The target is a bacterial DUF5678 domain-containing protein.

Target sequence: MGKKLTWEDMKKNYPDEWLLIADFELDSSGHVVSGVVERHSKEKGDVYRLPALGRSSAFRYTGESDF

Starting nanobody, numbered sequentially along its chain: QVQLQESGGGLVQPGGSLRLSCAASGLTSNNYVIGWFRQAPGKEREFVAMIFWDDGLADYADSVKGRFTISRDNGKNTVYLQMDSLKPEDTAVYYCAARSASFLPFYDPKEYDSWGQGTQVTVSS

All structures and outcomes here are computer predictions, and none has been confirmed by experiment.

Problem: Does D59→A + F103→G leave the nanobody's predicted binding unchanged?

Solution: No, it drops sharply. In the starting design, D59 in CDR2 forms a salt bridge with target R49 and lies against Y48, while F103 in CDR3 nestles among target F24, L26 and A58. The variant loses both the charge and the ring and cannot be placed reliably. Either swap could be responsible.

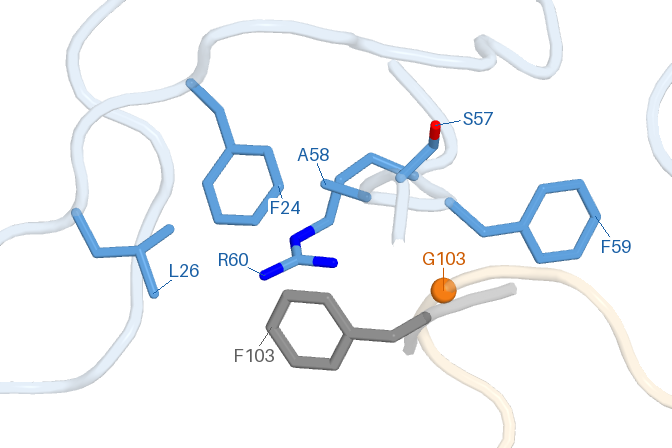
F103→G laid onto the earlier pose near target F24, L26 and A58, with the old side chain gray, the new one orange and target residues blue. Dashes in these pictures mark polar contacts in a single prediction; the text counts only contacts that most of the models share.

Problem: Is predicted binding better or worse with F52→Y?

Solution: Much worse, most likely. The binder's F52, in CDR2, rests against target K44, Y48 and F59. Tyrosine adds only a hydroxyl, yet no dependable complex emerges, suggesting that the site lacks room or a partner for that group.

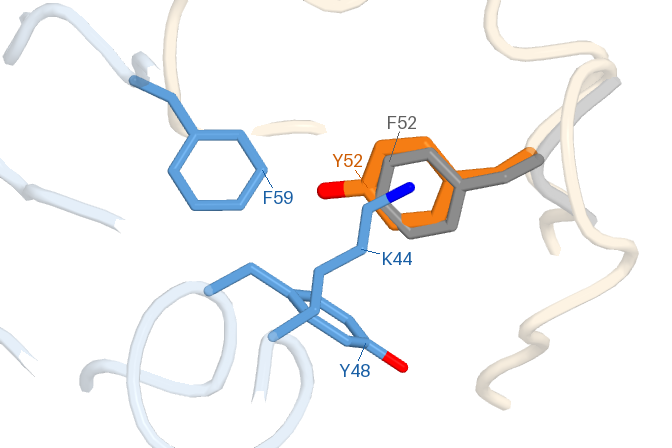
F52→Y beside target K44, Y48 and F59.

Problem: Is the nanobody expected to be a worse binder after F52→I than the current lead, still the starting design?

Solution: Yes, far worse, and its placement is uncertain. Isoleucine is hydrophobic too, but its short, branched side chain probably cannot replace a flat ring against target Y48 and F59.

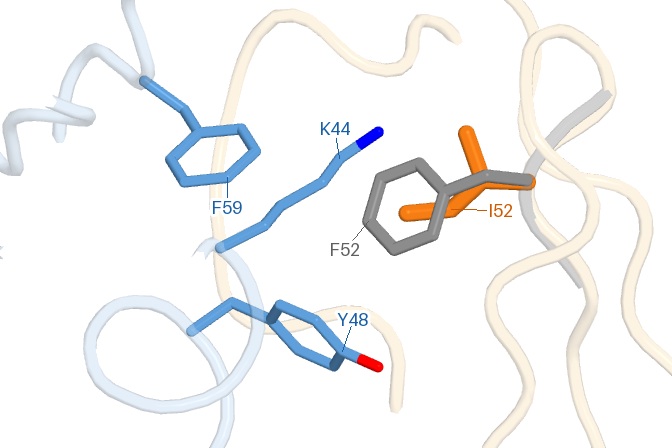
F52→I laid onto the earlier pose, with target K44, Y48 and F59.

Problem: In choosing designs to keep, should we expect F52→N to bind worse than the current lead?

Solution: Yes, it is predicted to be worse, though by less than the preceding swaps. Asparagine touches and hydrogen-bonds to target Y48 but loses K44 and F59. The binder shifts: its M50 leaves target Y48, its L57 leaves K44, and its A58 loses a backbone hydrogen bond to R49. A new contact from binder D59 to target L50 apparently cannot compensate.

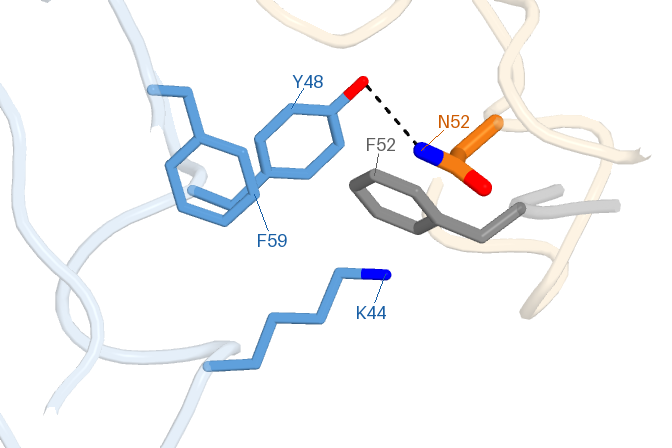
F52→N with target K44, Y48 and F59.

Problem: Does F52→L + F103→L make a better binder in the model?

Solution: No, a far worse one, with no trustworthy pose. Leucine keeps both positions hydrophobic but removes the rings that met target Y48 and F59 in CDR2 and target F24 and L26 in CDR3. Since other swaps at 52 hurt by themselves, this round says little about 103.

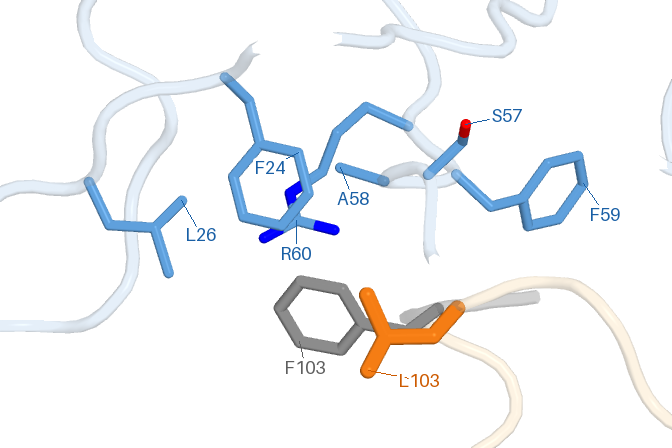
F103→L near target F24, L26 and A58.

Problem: Does D59→G + S102→G leave computed binding unchanged?

Solution: No, it goes down, and the binder's position becomes uncertain. Binder D59 loses the side chain that paired with target R49. S102, in CDR3, uses its backbone to hydrogen-bond with target F59 and R60. Glycine could still do that, but may loosen the loop. The two effects cannot be separated.

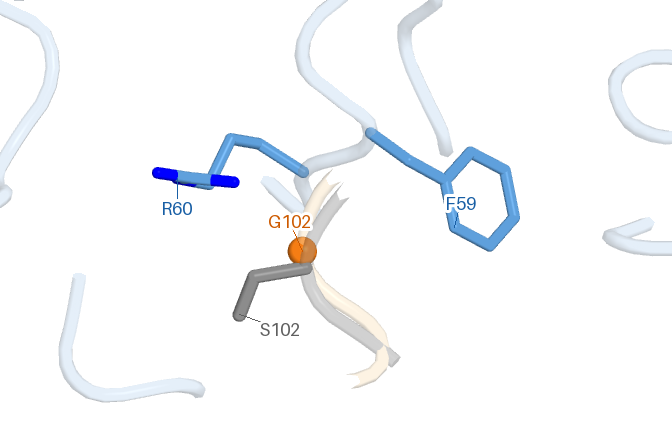
S102→G beside target F59 and R60.

Problem: Does predicted binding get worse or better with A58→L + L104→W?

Solution: Better, most likely, and this pair becomes the current lead. At binder position 104 in CDR3, tryptophan keeps leucine's contacts with target L20 and Y48 and its backbone pairing with S57. It also reaches target G54 and R55 and hydrogen-bonds to the backbone of Y48, as suits a broad ring bearing an NH. In CDR2, binder L58 keeps the backbone hydrogen bond to target R49 and adds one to Y48.

Neither swap can take sole credit. The gain comes even though binder D59 loses its salt bridge, so that bridge appears dispensable.

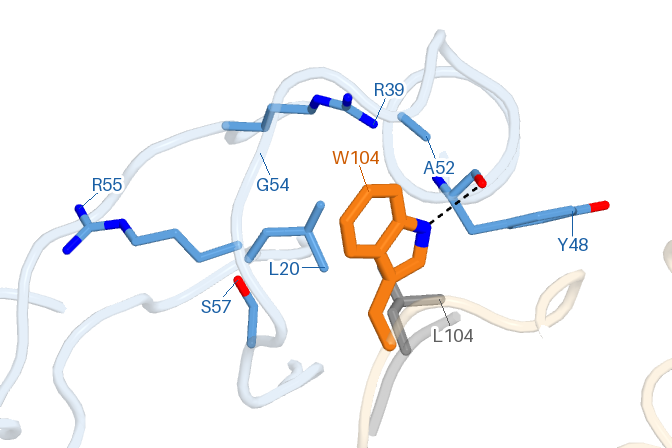
L104→W among target L20, Y48, G54, R55 and S57.

Problem: Is the nanobody predicted to bind worse after M50→L than the current lead does?

Solution: No, about the same, so the lead stays. Methionine in CDR2 lies against target Y48, which leucine only grazes. The salt bridge from binder D59 to target R49 returns, binder P105 meets target A52, and W104 trades target G54 for P51, while binder L58 loses its hydrogen bond to Y48. These changes seem to balance.

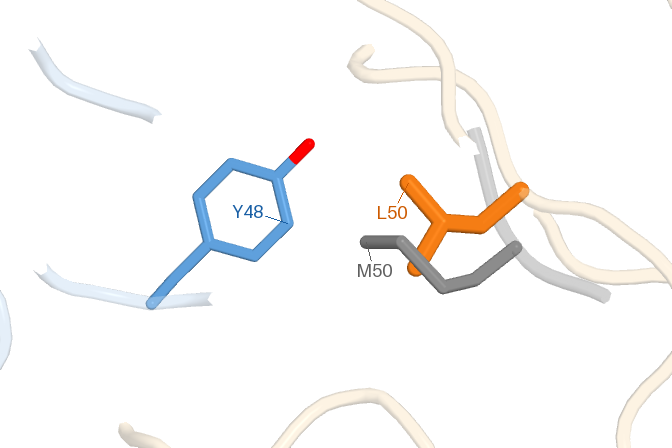
M50→L next to target Y48.

Problem: Should the D55→Q variant be expected to bind worse than the current lead?

Solution: Yes, far worse in the prediction. Binder D55, in CDR2, forms a salt bridge with target K44. Glutamine is longer and neutral, and the variant finds no convincing pose. The lost charge is a plausible cause.

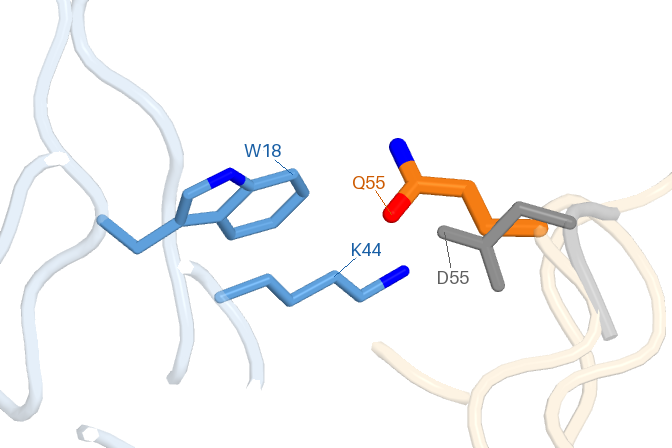
D55→Q laid onto the earlier pose, with target W18 and K44.

Problem: Does D55→Y + A101→F make this a better binder by prediction?

Solution: No, a much worse one, with no reliable placement. Tyrosine removes the charge facing target K44, and phenylalanine adds bulk in CDR3 where alanine just brushes target F59. Losing the aspartate could be enough, so the effect of A101→F remains unknown.

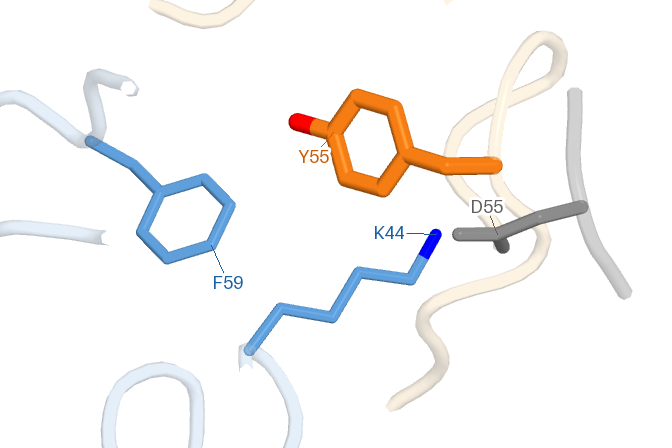
D55→Y with target K44 and F59.

Problem: Does Y107→H leave modelled binding unchanged?

Solution: No, it goes up, and the swap joins the current lead. Tyrosine at this CDR3 position leans on target A52, whereas the smaller histidine only skims target Y48 and R49. Binder W104 trades target G54 for P51, but it did that with M50→L too, without benefit. The contacts do not explain the gain.

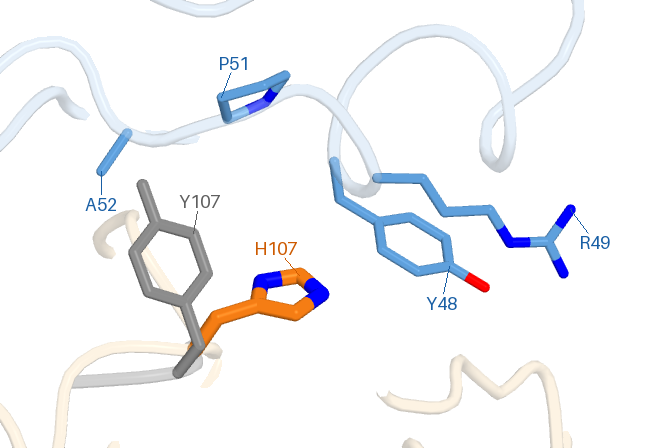
Y107→H near target Y48, R49, P51 and A52.

Problem: Is binding computed to be worse or better with D55→N?

Solution: Much worse, most likely. Asparagine has nearly aspartate's shape but no charge, and the salt bridge with target K44 dwindles to a faint contact. Binder D59 regains its bridge to target R49 without rescuing the design. This close comparison suggests that charge is what matters at binder position 55.

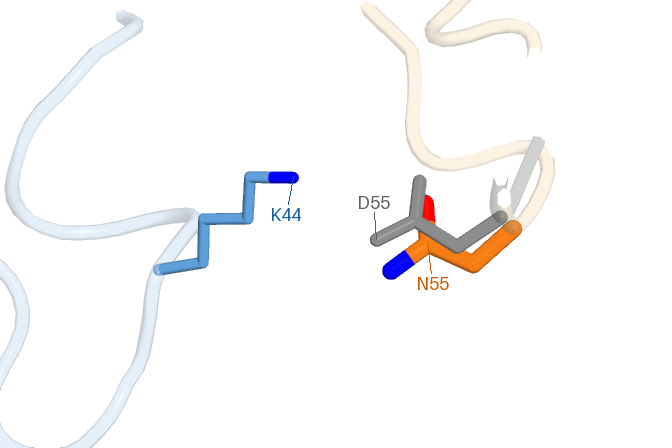
D55→N facing target K44.

Problem: Is the nanobody a worse predicted binder after P105→I than the current lead?

Solution: Yes, far worse, and the model cannot settle on a complex. Binder P105 sits against target A52. Proline also restricts the backbone, so it may hold CDR3 in a shape that presents its neighbors W104 and F106 to the target, something isoleucine would do less well.

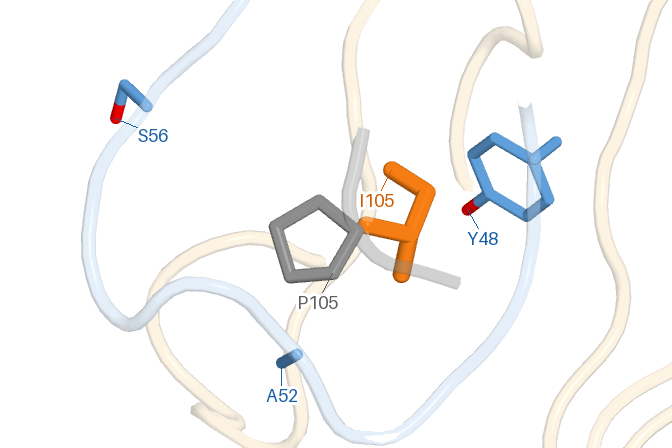
P105→I near target Y48, A52 and S56.

Problem: Should we expect the S102→Y variant to bind worse than the current lead?

Solution: No, it is predicted to bind better, and it becomes the lead. Tyrosine preserves serine's backbone hydrogen bonds to target F59 and R60 and lays its ring against R60 and F67. Binder A101 now meets target F67 as well. Aromatic rings suit both arginine and phenylalanine as partners, so the added packing probably accounts for the gain.

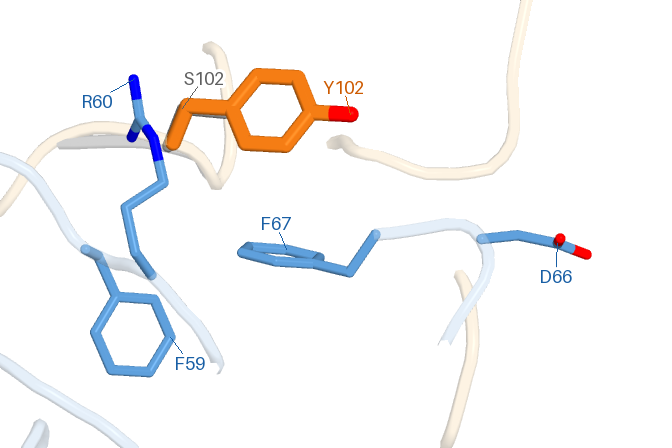
S102→Y with target F59, R60, D66 and F67.

Problem: Does S29→D make a better binder in the model?

Solution: No, it is essentially no different, and the lead stays. Neither serine nor aspartate at this CDR1 position keeps steady contact with the target, so the added charge seems to have no partner. Nearby binder N31 picks up target F67, with no clear benefit.

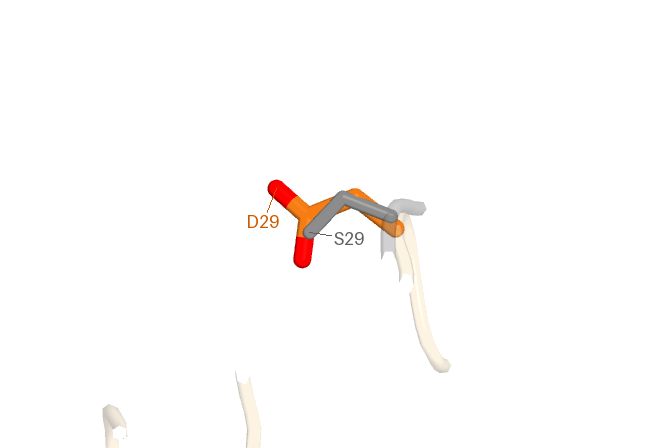
S29→D, with no target residue close enough to be drawn.

Problem: Does F52→Y, now made in the current lead, leave predicted binding unchanged?

Solution: No, it falls steeply, and again no dependable pose emerges. The lead's F52 still sits against target K44, Y48 and F59, and the gains elsewhere apparently do not make a hydroxyl tolerable there.

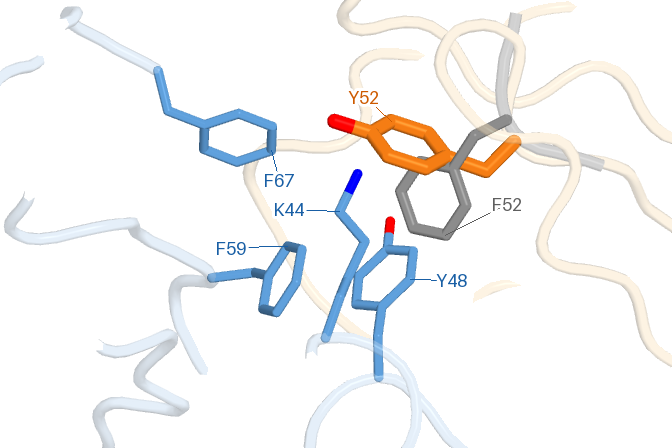
F52→Y among target K44, Y48, F59 and F67.

Problem: Does modelled binding get worse or better with M50→V + L57→W?

Solution: Much worse, most likely, with the binder's placement in doubt. Both CDR2 residues touch target Y48, and binder L57 also meets K44. Valine may be too short and branched, or tryptophan too bulky against this helix, but the round cannot tell them apart.

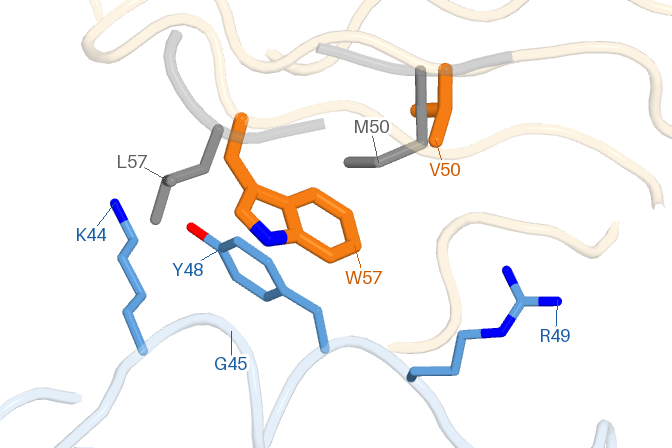
M50→V + L57→W beside target K44, G45, Y48 and R49.

Problem: Is the nanobody expected to bind worse after D55→W than the current lead does?

Solution: Yes, far worse, and no credible complex is found. A large neutral ring cannot form aspartate's salt bridge with target K44. Small or large, every uncharged replacement tried here fares badly.

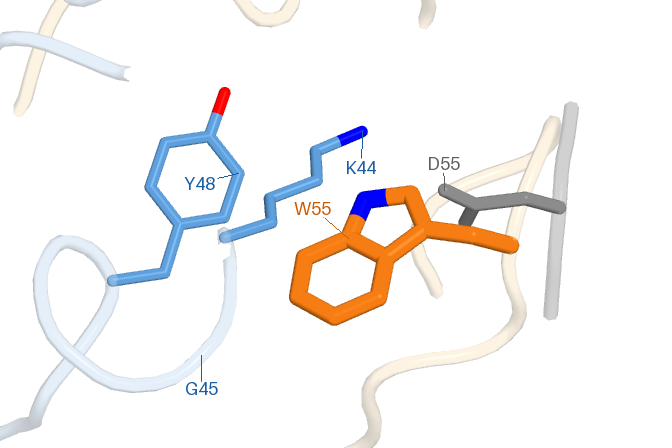
D55→W near target K44, G45 and Y48.

The best design overall carries A58→L + S102→Y + L104→W + Y107→H. It is predicted to bind far better than the starting nanobody, and its modelled interface is a confident one.

Final sequence: QVQLQESGGGLVQPGGSLRLSCAASGLTSNNYVIGWFRQAPGKEREFVAMIFWDDGLLDYADSVKGRFTISRDNGKNTVYLQMDSLKPEDTAVYYCAARSAYFWPFHDPKEYDSWGQGTQVTVSS

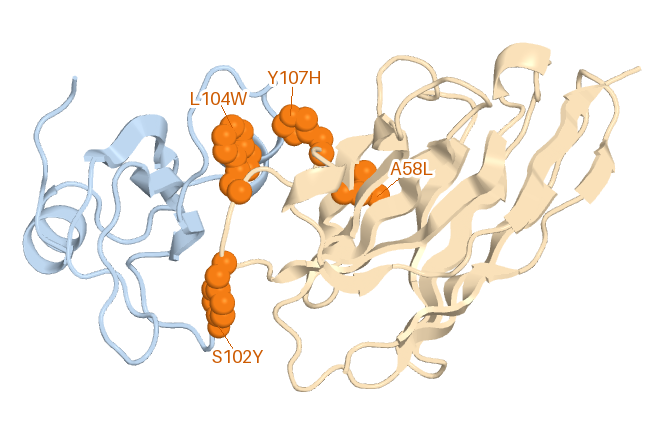
The whole final complex, with the target pale blue, the binder pale orange and the side chains that differ from the start as orange spheres.

The predictions favor a binder that surrounds target Y48 with hydrophobic side chains and meets target K44 with negative charge. In CDR2, that means phenylalanine at 52 and aspartate at 55, with D54 also bridging to K44 and L57 lying alongside. Position 50 accepts methionine or leucine, and the salt bridge from binder D59 to target R49 appears optional.

In CDR3, the predictions favor keeping the backbone hydrogen bonds to target S57, F59 and R60 while adding aromatic surface around them. Binder Y102 covers target R60 and F67, F103 meets F24 and L26, W104 reaches L20 and Y48, and F106 rests on Y48 and F59. W104 is supported only together with L58, and F103 is never changed alone. Proline is preferred to isoleucine at 105, and histidine to tyrosine at 107, the latter for unclear reasons.

Above all, the predictions argue against neutralizing binder D55, replacing F52 even with tyrosine, or giving up P105. The paired swaps that remove F103, introduce glycines at 59 and 102, or combine V50 with W57 are also disfavored.